# Recognizing a charged strand: a nanobody against HPr

An exposed protein strand poses a mixed chemical problem. Its backbone offers hydrogen bonds, its nonpolar side chains favor being covered, and its charged ones need partners or water. The site on HPr, a phosphocarrier protein from Symbiobacterium, combined such a strand, bearing valines, glutamate and arginines, with an acidic stretch of helix.

Target sequence: MIVVERRTVVRLTTGLHARPAAKVVGAAQRFQAELTLEAGGRTANLKSTLSVLALGVLPDTEVILRASGPDAEEAADALEALLTQTDL

Starting nanobody: QVQLVESGGGLVQAGGSLRLSCAASGRTRSLQRMGWFRQAPGKEREFVAAILLFEGNTYYADSVKGRFTISRDNAKNTVYLQMNSLKPEDTAVYYCAASRYIYLNDLSEERFHYWGQGTQVTVSS

Co-folded model of the target and the binder:
Amino acid sequence: MIVVERRTVVRLTTGLHARPAAKVVGAAQRFQAELTLEAGGRTANLKSTLSVLALGVLPDTEVILRASGPDAEEAADALEALLTQTDL
Amino acid sequence: QVQLVESGGGLVQAGGSLRLSCAASGRTRSLQRMGWFRQAPGKEREFVAAILLFEGNTYYADSVKGRFTISRDNAKNTVYLQMNSLKPEDTAVYYCAASRYIYLNDLSEERFHYWGQGTQVTVSS
């Protein structure tokens, strides 16, 4: 079991609201790894749209992406790529 | 790509001090962790110290705890290894290394993706 962390900054201009949240969750669901996002001491399951929306990540917010599983590195790379874009 | 360049190695008497520097260039925003390994002649490369670039947490091999201090200057993309109370056993080529991830409880060399060319440290008695 591989467990990795990456600290990054969410650059999506609307943050993780409605449409970007749905796209991020959809991408996360393609991986076997457990995926979480932490912001401000609160944690969201990246495979749950409600969890991601409840976290309410704003643009330019520093987050910790955690991945655990056989494809953790690939999953972490893919999710970081989405989170650091300006628009989805 | 990331390039790592070490400096500060040299010859020093036992009990003395040296400060190594490792300057990172290229896609340095991809880096999460940097550290130092060393290899003495005829020995396998061994972990010395590491630092988490954002959180600042530090880790040390037991053989150097209390004598070596790792630190960072994120503005210069540089990591330092302050080596005090040096012993002949510290003689080695010191390599800077960097990781794209923080692997939970795993500081083995296989978890570092980028490596410098090494700098020689020689401690005479």

All structures and binding changes described here came from computer prediction, with no laboratory measurement. Residues are numbered sequentially along each chain, rather than by an antibody convention.

At the start, the nanobody's third binding loop, CDR3, ran along target residues Val3 to Arg6 and reached Glu73 and Asp77 on the helix, while CDR1 and CDR2 met target Arg6 and Arg7. Each step mutated the working design, the best nanobody so far, and was judged against it.

## Step 1: tyrosine 103 to lysine

Mutating tyrosine 103 to lysine in CDR3 made the design rank far worse. The ring had rested on target Ile2, Val4 and Glu73, and the tyrosine had hydrogen-bonded to Glu73. Lysine could complement that acid but probably covered the nonpolar residues poorly. No reliable binding pose emerged.

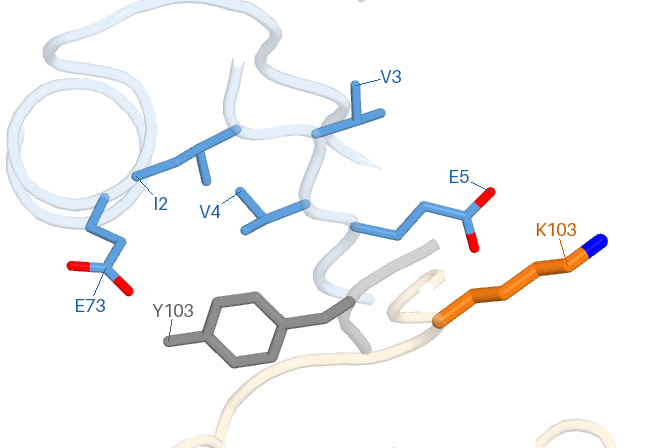
Tyrosine 103 (old side chain, gray) to lysine (new, orange), overlaid on the earlier pose near target Ile2, Val4 and Glu73 (blue). Here and below, any dashes link polar atoms that lie close in one sampled model; the text counts only contacts that most of the models share.

## Step 2: tyrosine 101 to arginine

With tyrosine 101 changed to arginine, predicted affinity was much lower. This CDR3 residue had lain against target Val4, Arg6 and Glu73 while hydrogen-bonding to Asp77. The variant's placement was uncertain, but arginine lacks the aromatic ring and might have brought positive charge close to Arg6.

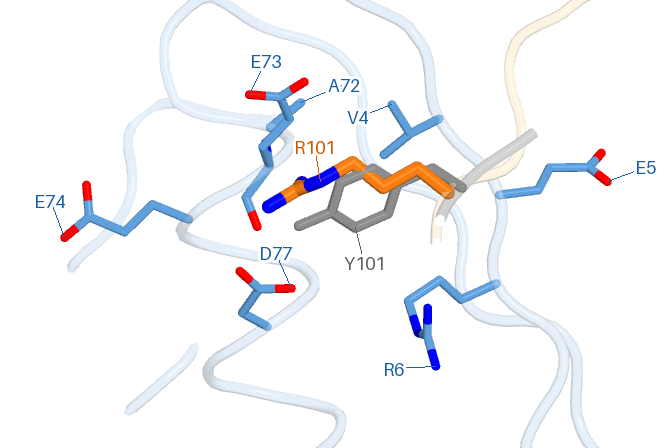
Tyrosine 101 to arginine, overlaid on the earlier pose near target Val4, Arg6, Glu73 and Asp77.

## Step 3: isoleucine 102 to tyrosine

Computed binding fell sharply when isoleucine 102 became tyrosine. This CDR3 position had formed a backbone-to-backbone hydrogen bond with target Glu5. Tyrosine retains the necessary atoms, so its bulk may have been the obstacle, though the complex was too uncertain to tell.

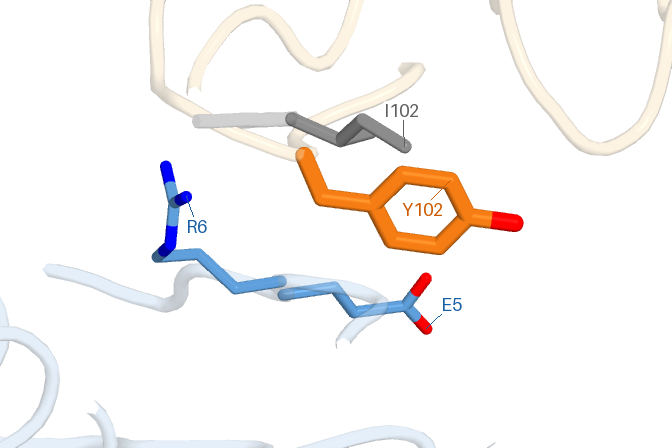
Isoleucine 102 to tyrosine, overlaid on the earlier pose beside target Glu5 and Arg6.

## Step 4: isoleucine 102 to threonine

The mutation of isoleucine 102 to threonine ranked far lower. The backbone bond to target Glu5 gave way to an unresolved pose. Threonine branches at its beta carbon, as isoleucine does, but carries a hydroxyl, which suggested that nonpolar character mattered here.

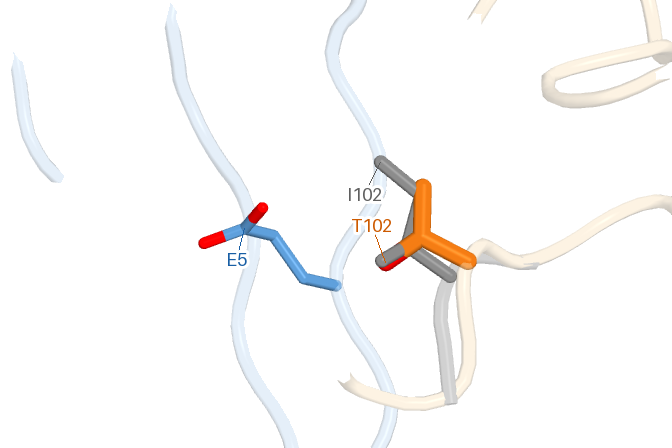
Isoleucine 102 to threonine, with target Glu5.

## Step 5: tyrosine 101 to histidine

Changing tyrosine 101 to histidine lowered predicted affinity greatly, and the nanobody could not be placed reliably. Histidine's smaller, more polar ring plausibly could not both cover target Val4 and reach Asp77 as tyrosine had.

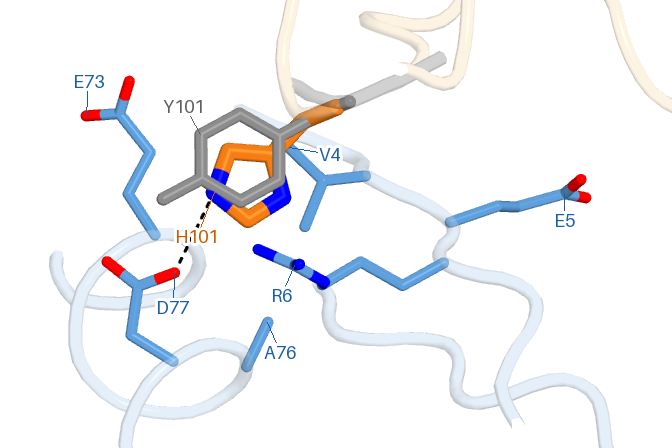
Tyrosine 101 to histidine, with target Val4, Arg6, Glu73 and Asp77.

## Step 6: isoleucine 102 to leucine

Isoleucine 102 to leucine ranked worse, though by less than the earlier mutations here, and left the pose in doubt. Leucine is equally nonpolar but branches farther from the backbone. Beta branching favors extended chains, so isoleucine may have helped align the backbone with target Glu5.

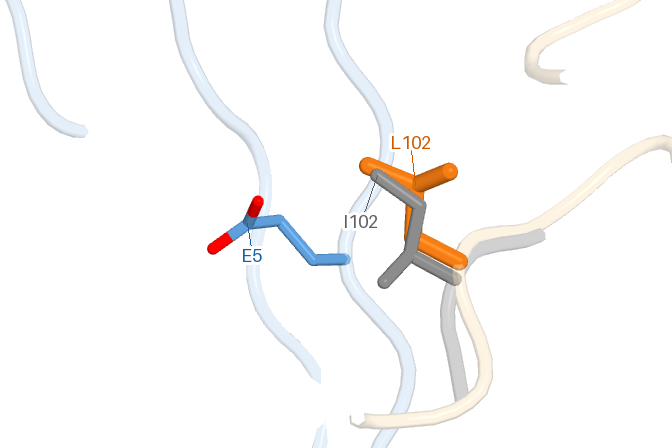
Isoleucine 102 to leucine, with target Glu5.

## Step 7: tyrosine 101 to serine

When tyrosine 101 became serine, computed binding dropped steeply and no dependable pose remained. Serine kept a hydroxyl, but presumably held it too far from target Asp77, and it had no ring to lay against Val4, Arg6 and Glu73.

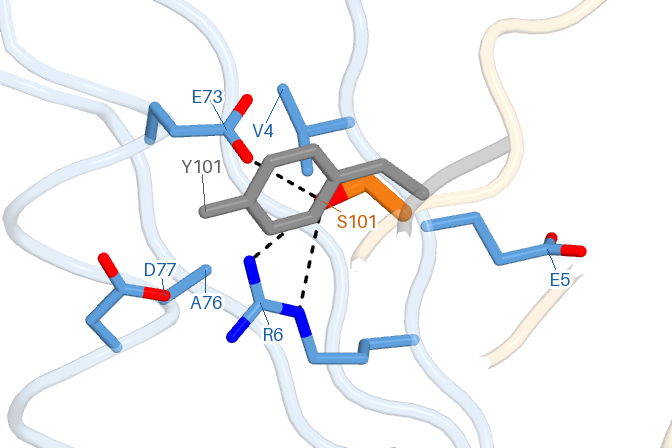
Tyrosine 101 to serine, with target Val4, Arg6, Glu73 and Asp77.

## Step 8: arginine 100 to tyrosine

The design ranked lower with arginine 100 mutated to tyrosine in CDR3. Arginine had made a backbone hydrogen bond with target Arg6, whereas the variant had no trustworthy pose. Losing positive charge near target Asp77 was one possible cause.

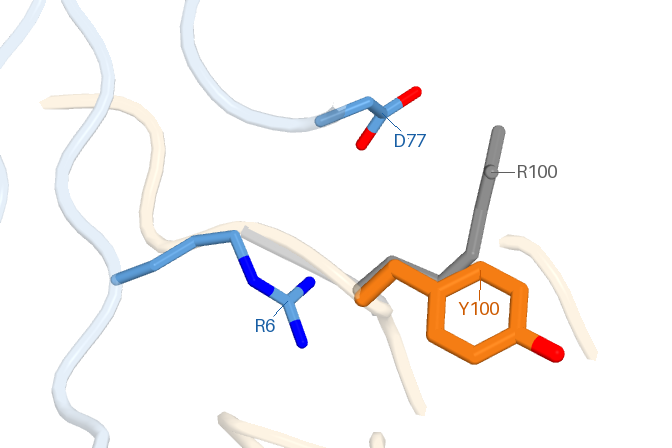
Arginine 100 to tyrosine, with target Arg6 and Asp77.

## Step 9: leucine 52 to asparagine

Changing leucine 52 to asparagine in CDR2 raised predicted affinity, and the variant became the working design. Neither side chain touched the target consistently, so contacts did not explain the gain. The polar amide may have acted indirectly, through the shape of the loop.

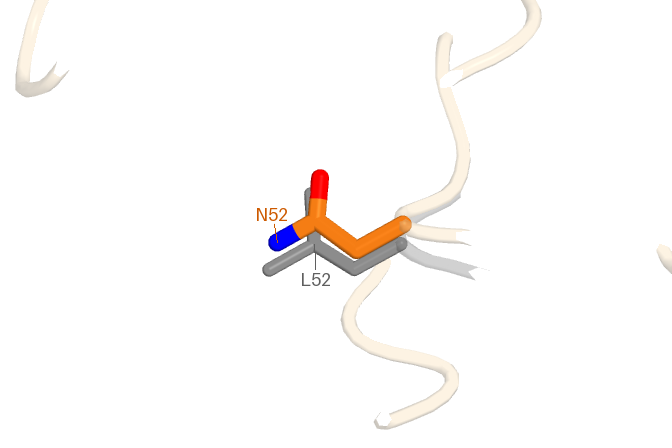
Leucine 52 to asparagine, with no target residue near enough to draw.

## Step 10: tyrosine 101 to asparagine

Tyrosine 101 to asparagine ranked far worse. In the working design, tyrosine packed against target Val4, Arg6, Glu73 and Asp77, hydrogen-bonding to Asp77 and the Glu73 backbone. Asparagine still touched Val4 and formed a hydrogen bond with Arg6, but lost the helix, and binder Leu104 left target Glu5. Spanning strand and helix appeared to be the tyrosine's role.

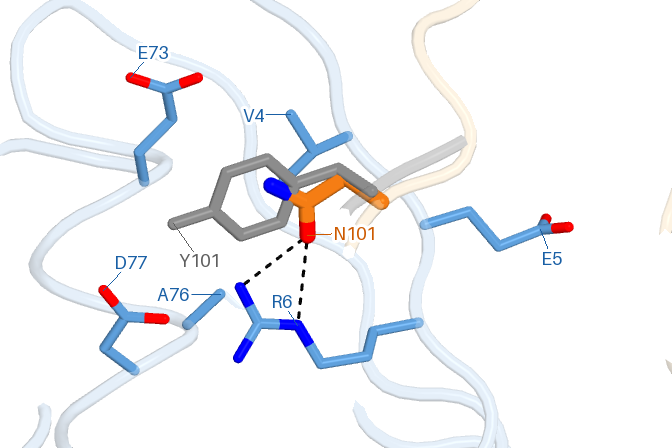
Tyrosine 101 to asparagine, with target Val4, Arg6, Glu73 and Asp77.

## Step 11: glutamine 32 to asparagine

Shortening glutamine 32 to asparagine in CDR1 sent computed binding far down. Both amides lay against target Arg6 and hydrogen-bonded to the Arg7 backbone, while packing on target Glu5 passed from binder Leu104 to Ile102. These contacts hardly explained so large a loss, though the shorter side chain may have strained the fit.

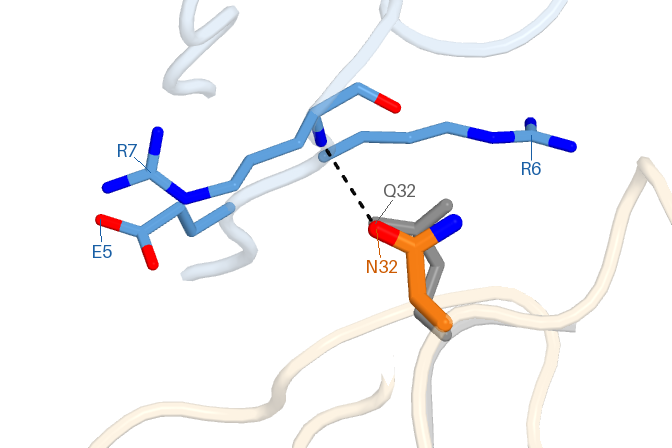
Glutamine 32 to asparagine, with target Glu5, Arg6 and Arg7.

## Step 12: glutamate 55 to aspartate

Glutamate 55 to aspartate, in CDR2, ranked higher and was carried forward. The glutamate had formed a salt bridge with target Arg7 at the start, but in the working design it sat near the similarly charged Glu5. The shorter aspartate only grazed Arg7, probably easing that repulsion. Binder Arg29 also moved away from target Arg11, and Ile102 replaced Leu104 against target Glu5.

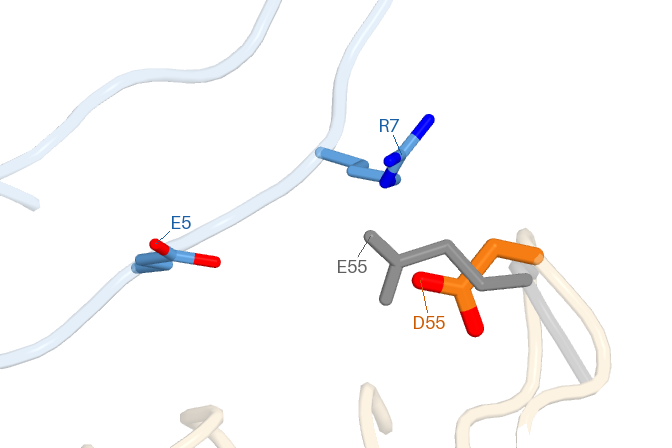
Glutamate 55 to aspartate, with target Glu5 and Arg7.

## Step 13: aspartate 55 to lysine and leucine 104 to isoleucine

With aspartate 55 changed to lysine and leucine 104 to isoleucine, predicted affinity was higher, and both mutations entered the working design. In CDR3, Ile104 kept leucine's backbone bond and packing with target Val3 and added packing on Glu5. Beta branching may have suited this strand pairing. Lys55 exchanged a marginal contact with target Arg7 for a position near the positive Arg66, no obvious benefit. Neither mutation was tested alone, so the credit could not be divided.

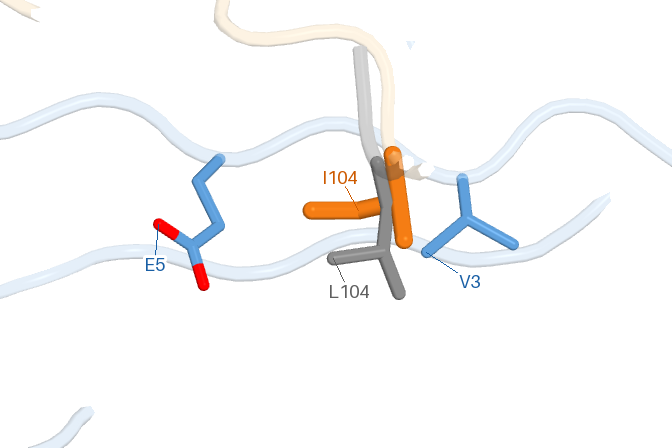
Leucine 104 to isoleucine, with target Val3 and Glu5.

## Step 14: tyrosine 101 to valine and tyrosine 103 to phenylalanine

Mutating tyrosine 101 to valine along with tyrosine 103 to phenylalanine ranked far lower and gave no convincing pose. Both hydroxyls that could bond to the acidic target helix were gone, as was the ring at 101. Given the earlier losses at 101, valine might have sufficed, leaving phenylalanine's effect unknown.

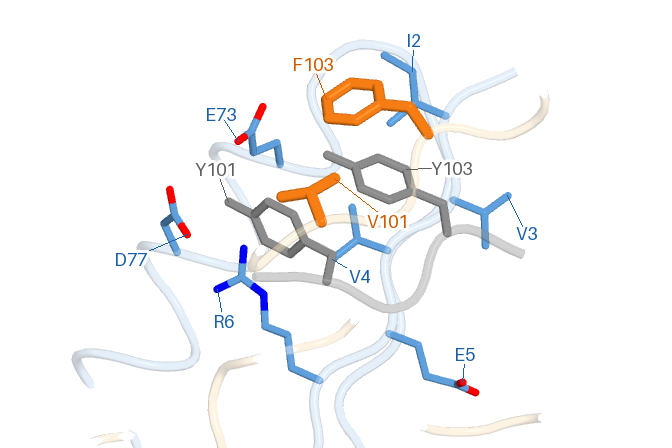
Tyrosine 101 to valine and tyrosine 103 to phenylalanine, with target Ile2, Val4, Glu73 and Asp77.

## Step 15: isoleucine 102 to valine

Computed binding was essentially unchanged by isoleucine 102 to valine, and isoleucine stayed. Valine lost the packing on target Glu5 but preserved the backbone bond. Unlike tyrosine, threonine and leucine, tried in an earlier background, it is both nonpolar and beta-branched, apparently the combination that counted.

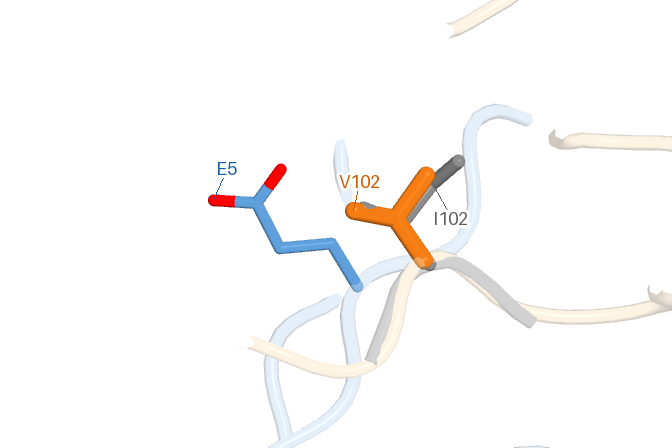
Isoleucine 102 to valine, with target Glu5.

## Step 16: serine 30 to glutamate

Serine 30 to glutamate in CDR1 ranked about the same and was not retained. Both residues made a backbone hydrogen bond with target Arg6. The added carboxylate formed no salt bridge, which probably explained its lack of effect.

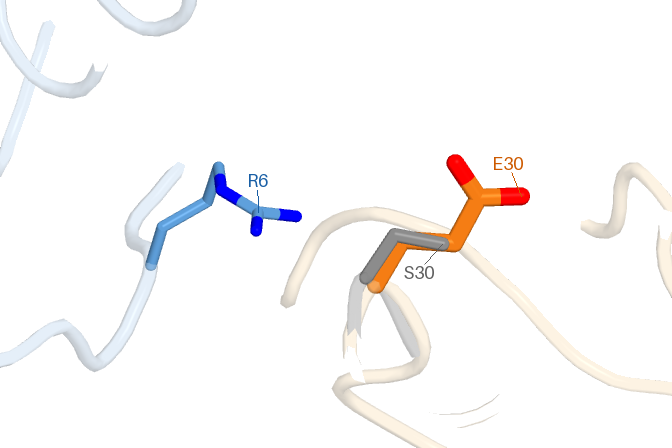
Serine 30 to glutamate, with target Arg6.

## Step 17: phenylalanine 54 to aspartate

Predicted affinity fell when phenylalanine 54 became aspartate in CDR2. The ring had rested on target Arg7 and Glu62. Aspartate touched Arg7 but lost Glu62 and brought negative charge near Glu5, while binder Lys55 approached the positive Arg7. Less packing and more repulsion likely both contributed.

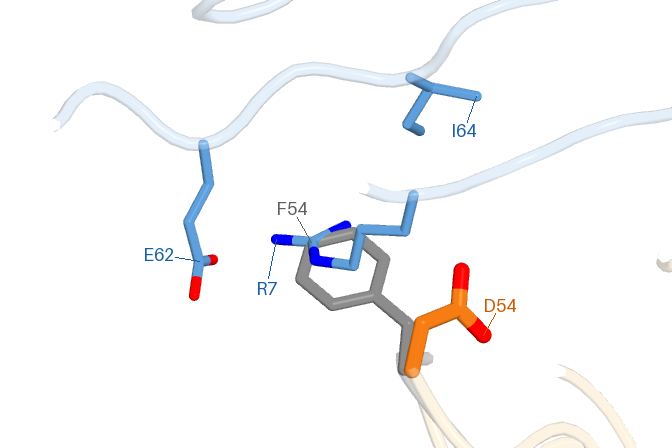
Phenylalanine 54 to aspartate, with target Arg7, Glu62 and Ile64.

## The final design

The best design was that of step 13, carrying Asn52, Lys55 and Ile104. It ranked far better than the start, with a confidently predicted interface. That included a salt bridge from binder Arg100 to target Asp77, although binder Arg29 and Lys55 lay near like charges, Arg11 and Arg66 respectively.

Final sequence: QVQLVESGGGLVQAGGSLRLSCAASGRTRSLQRMGWFRQAPGKEREFVAAINLFKGNTYYADSVKGRFTISRDNAKNTVYLQMNSLKPEDTAVYYCAASRYIYINDLSEERFHYWGQGTQVTVSS

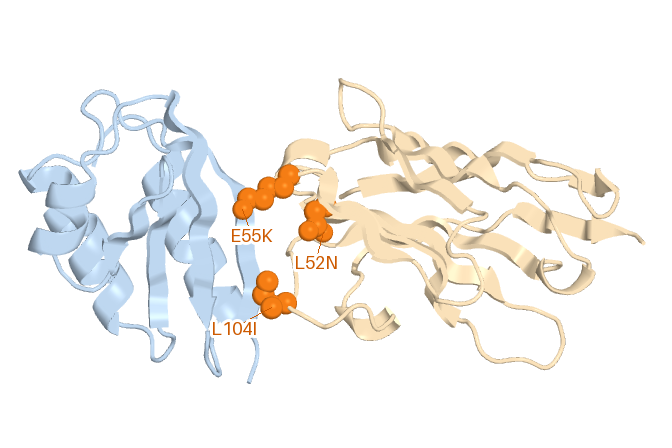
The final complex, with the target pale blue, the binder pale orange and side chains that differ from the start as orange spheres.

## What this target asks of a binder

The predictions favored a CDR3 that paired its backbone with target Val3 and Glu5. Binder position 102 suited a nonpolar, beta-branched residue, and isoleucine fitted at 104. Tyrosines at 101 and 103 linked the strand to the acidic helix through ring packing and hydrogen bonds, supported by arginine at 100.

Outside CDR3, the predictions preferred glutamine at 32 against target Arg6 and Arg7, phenylalanine at 54, and asparagine over leucine at 52. Position 30 accepted serine or glutamate. They argued against replacing either tyrosine with a basic residue, shrinking the side chains at 101 or 32, and placing a carboxylate from 54 or 55 close to target Glu5.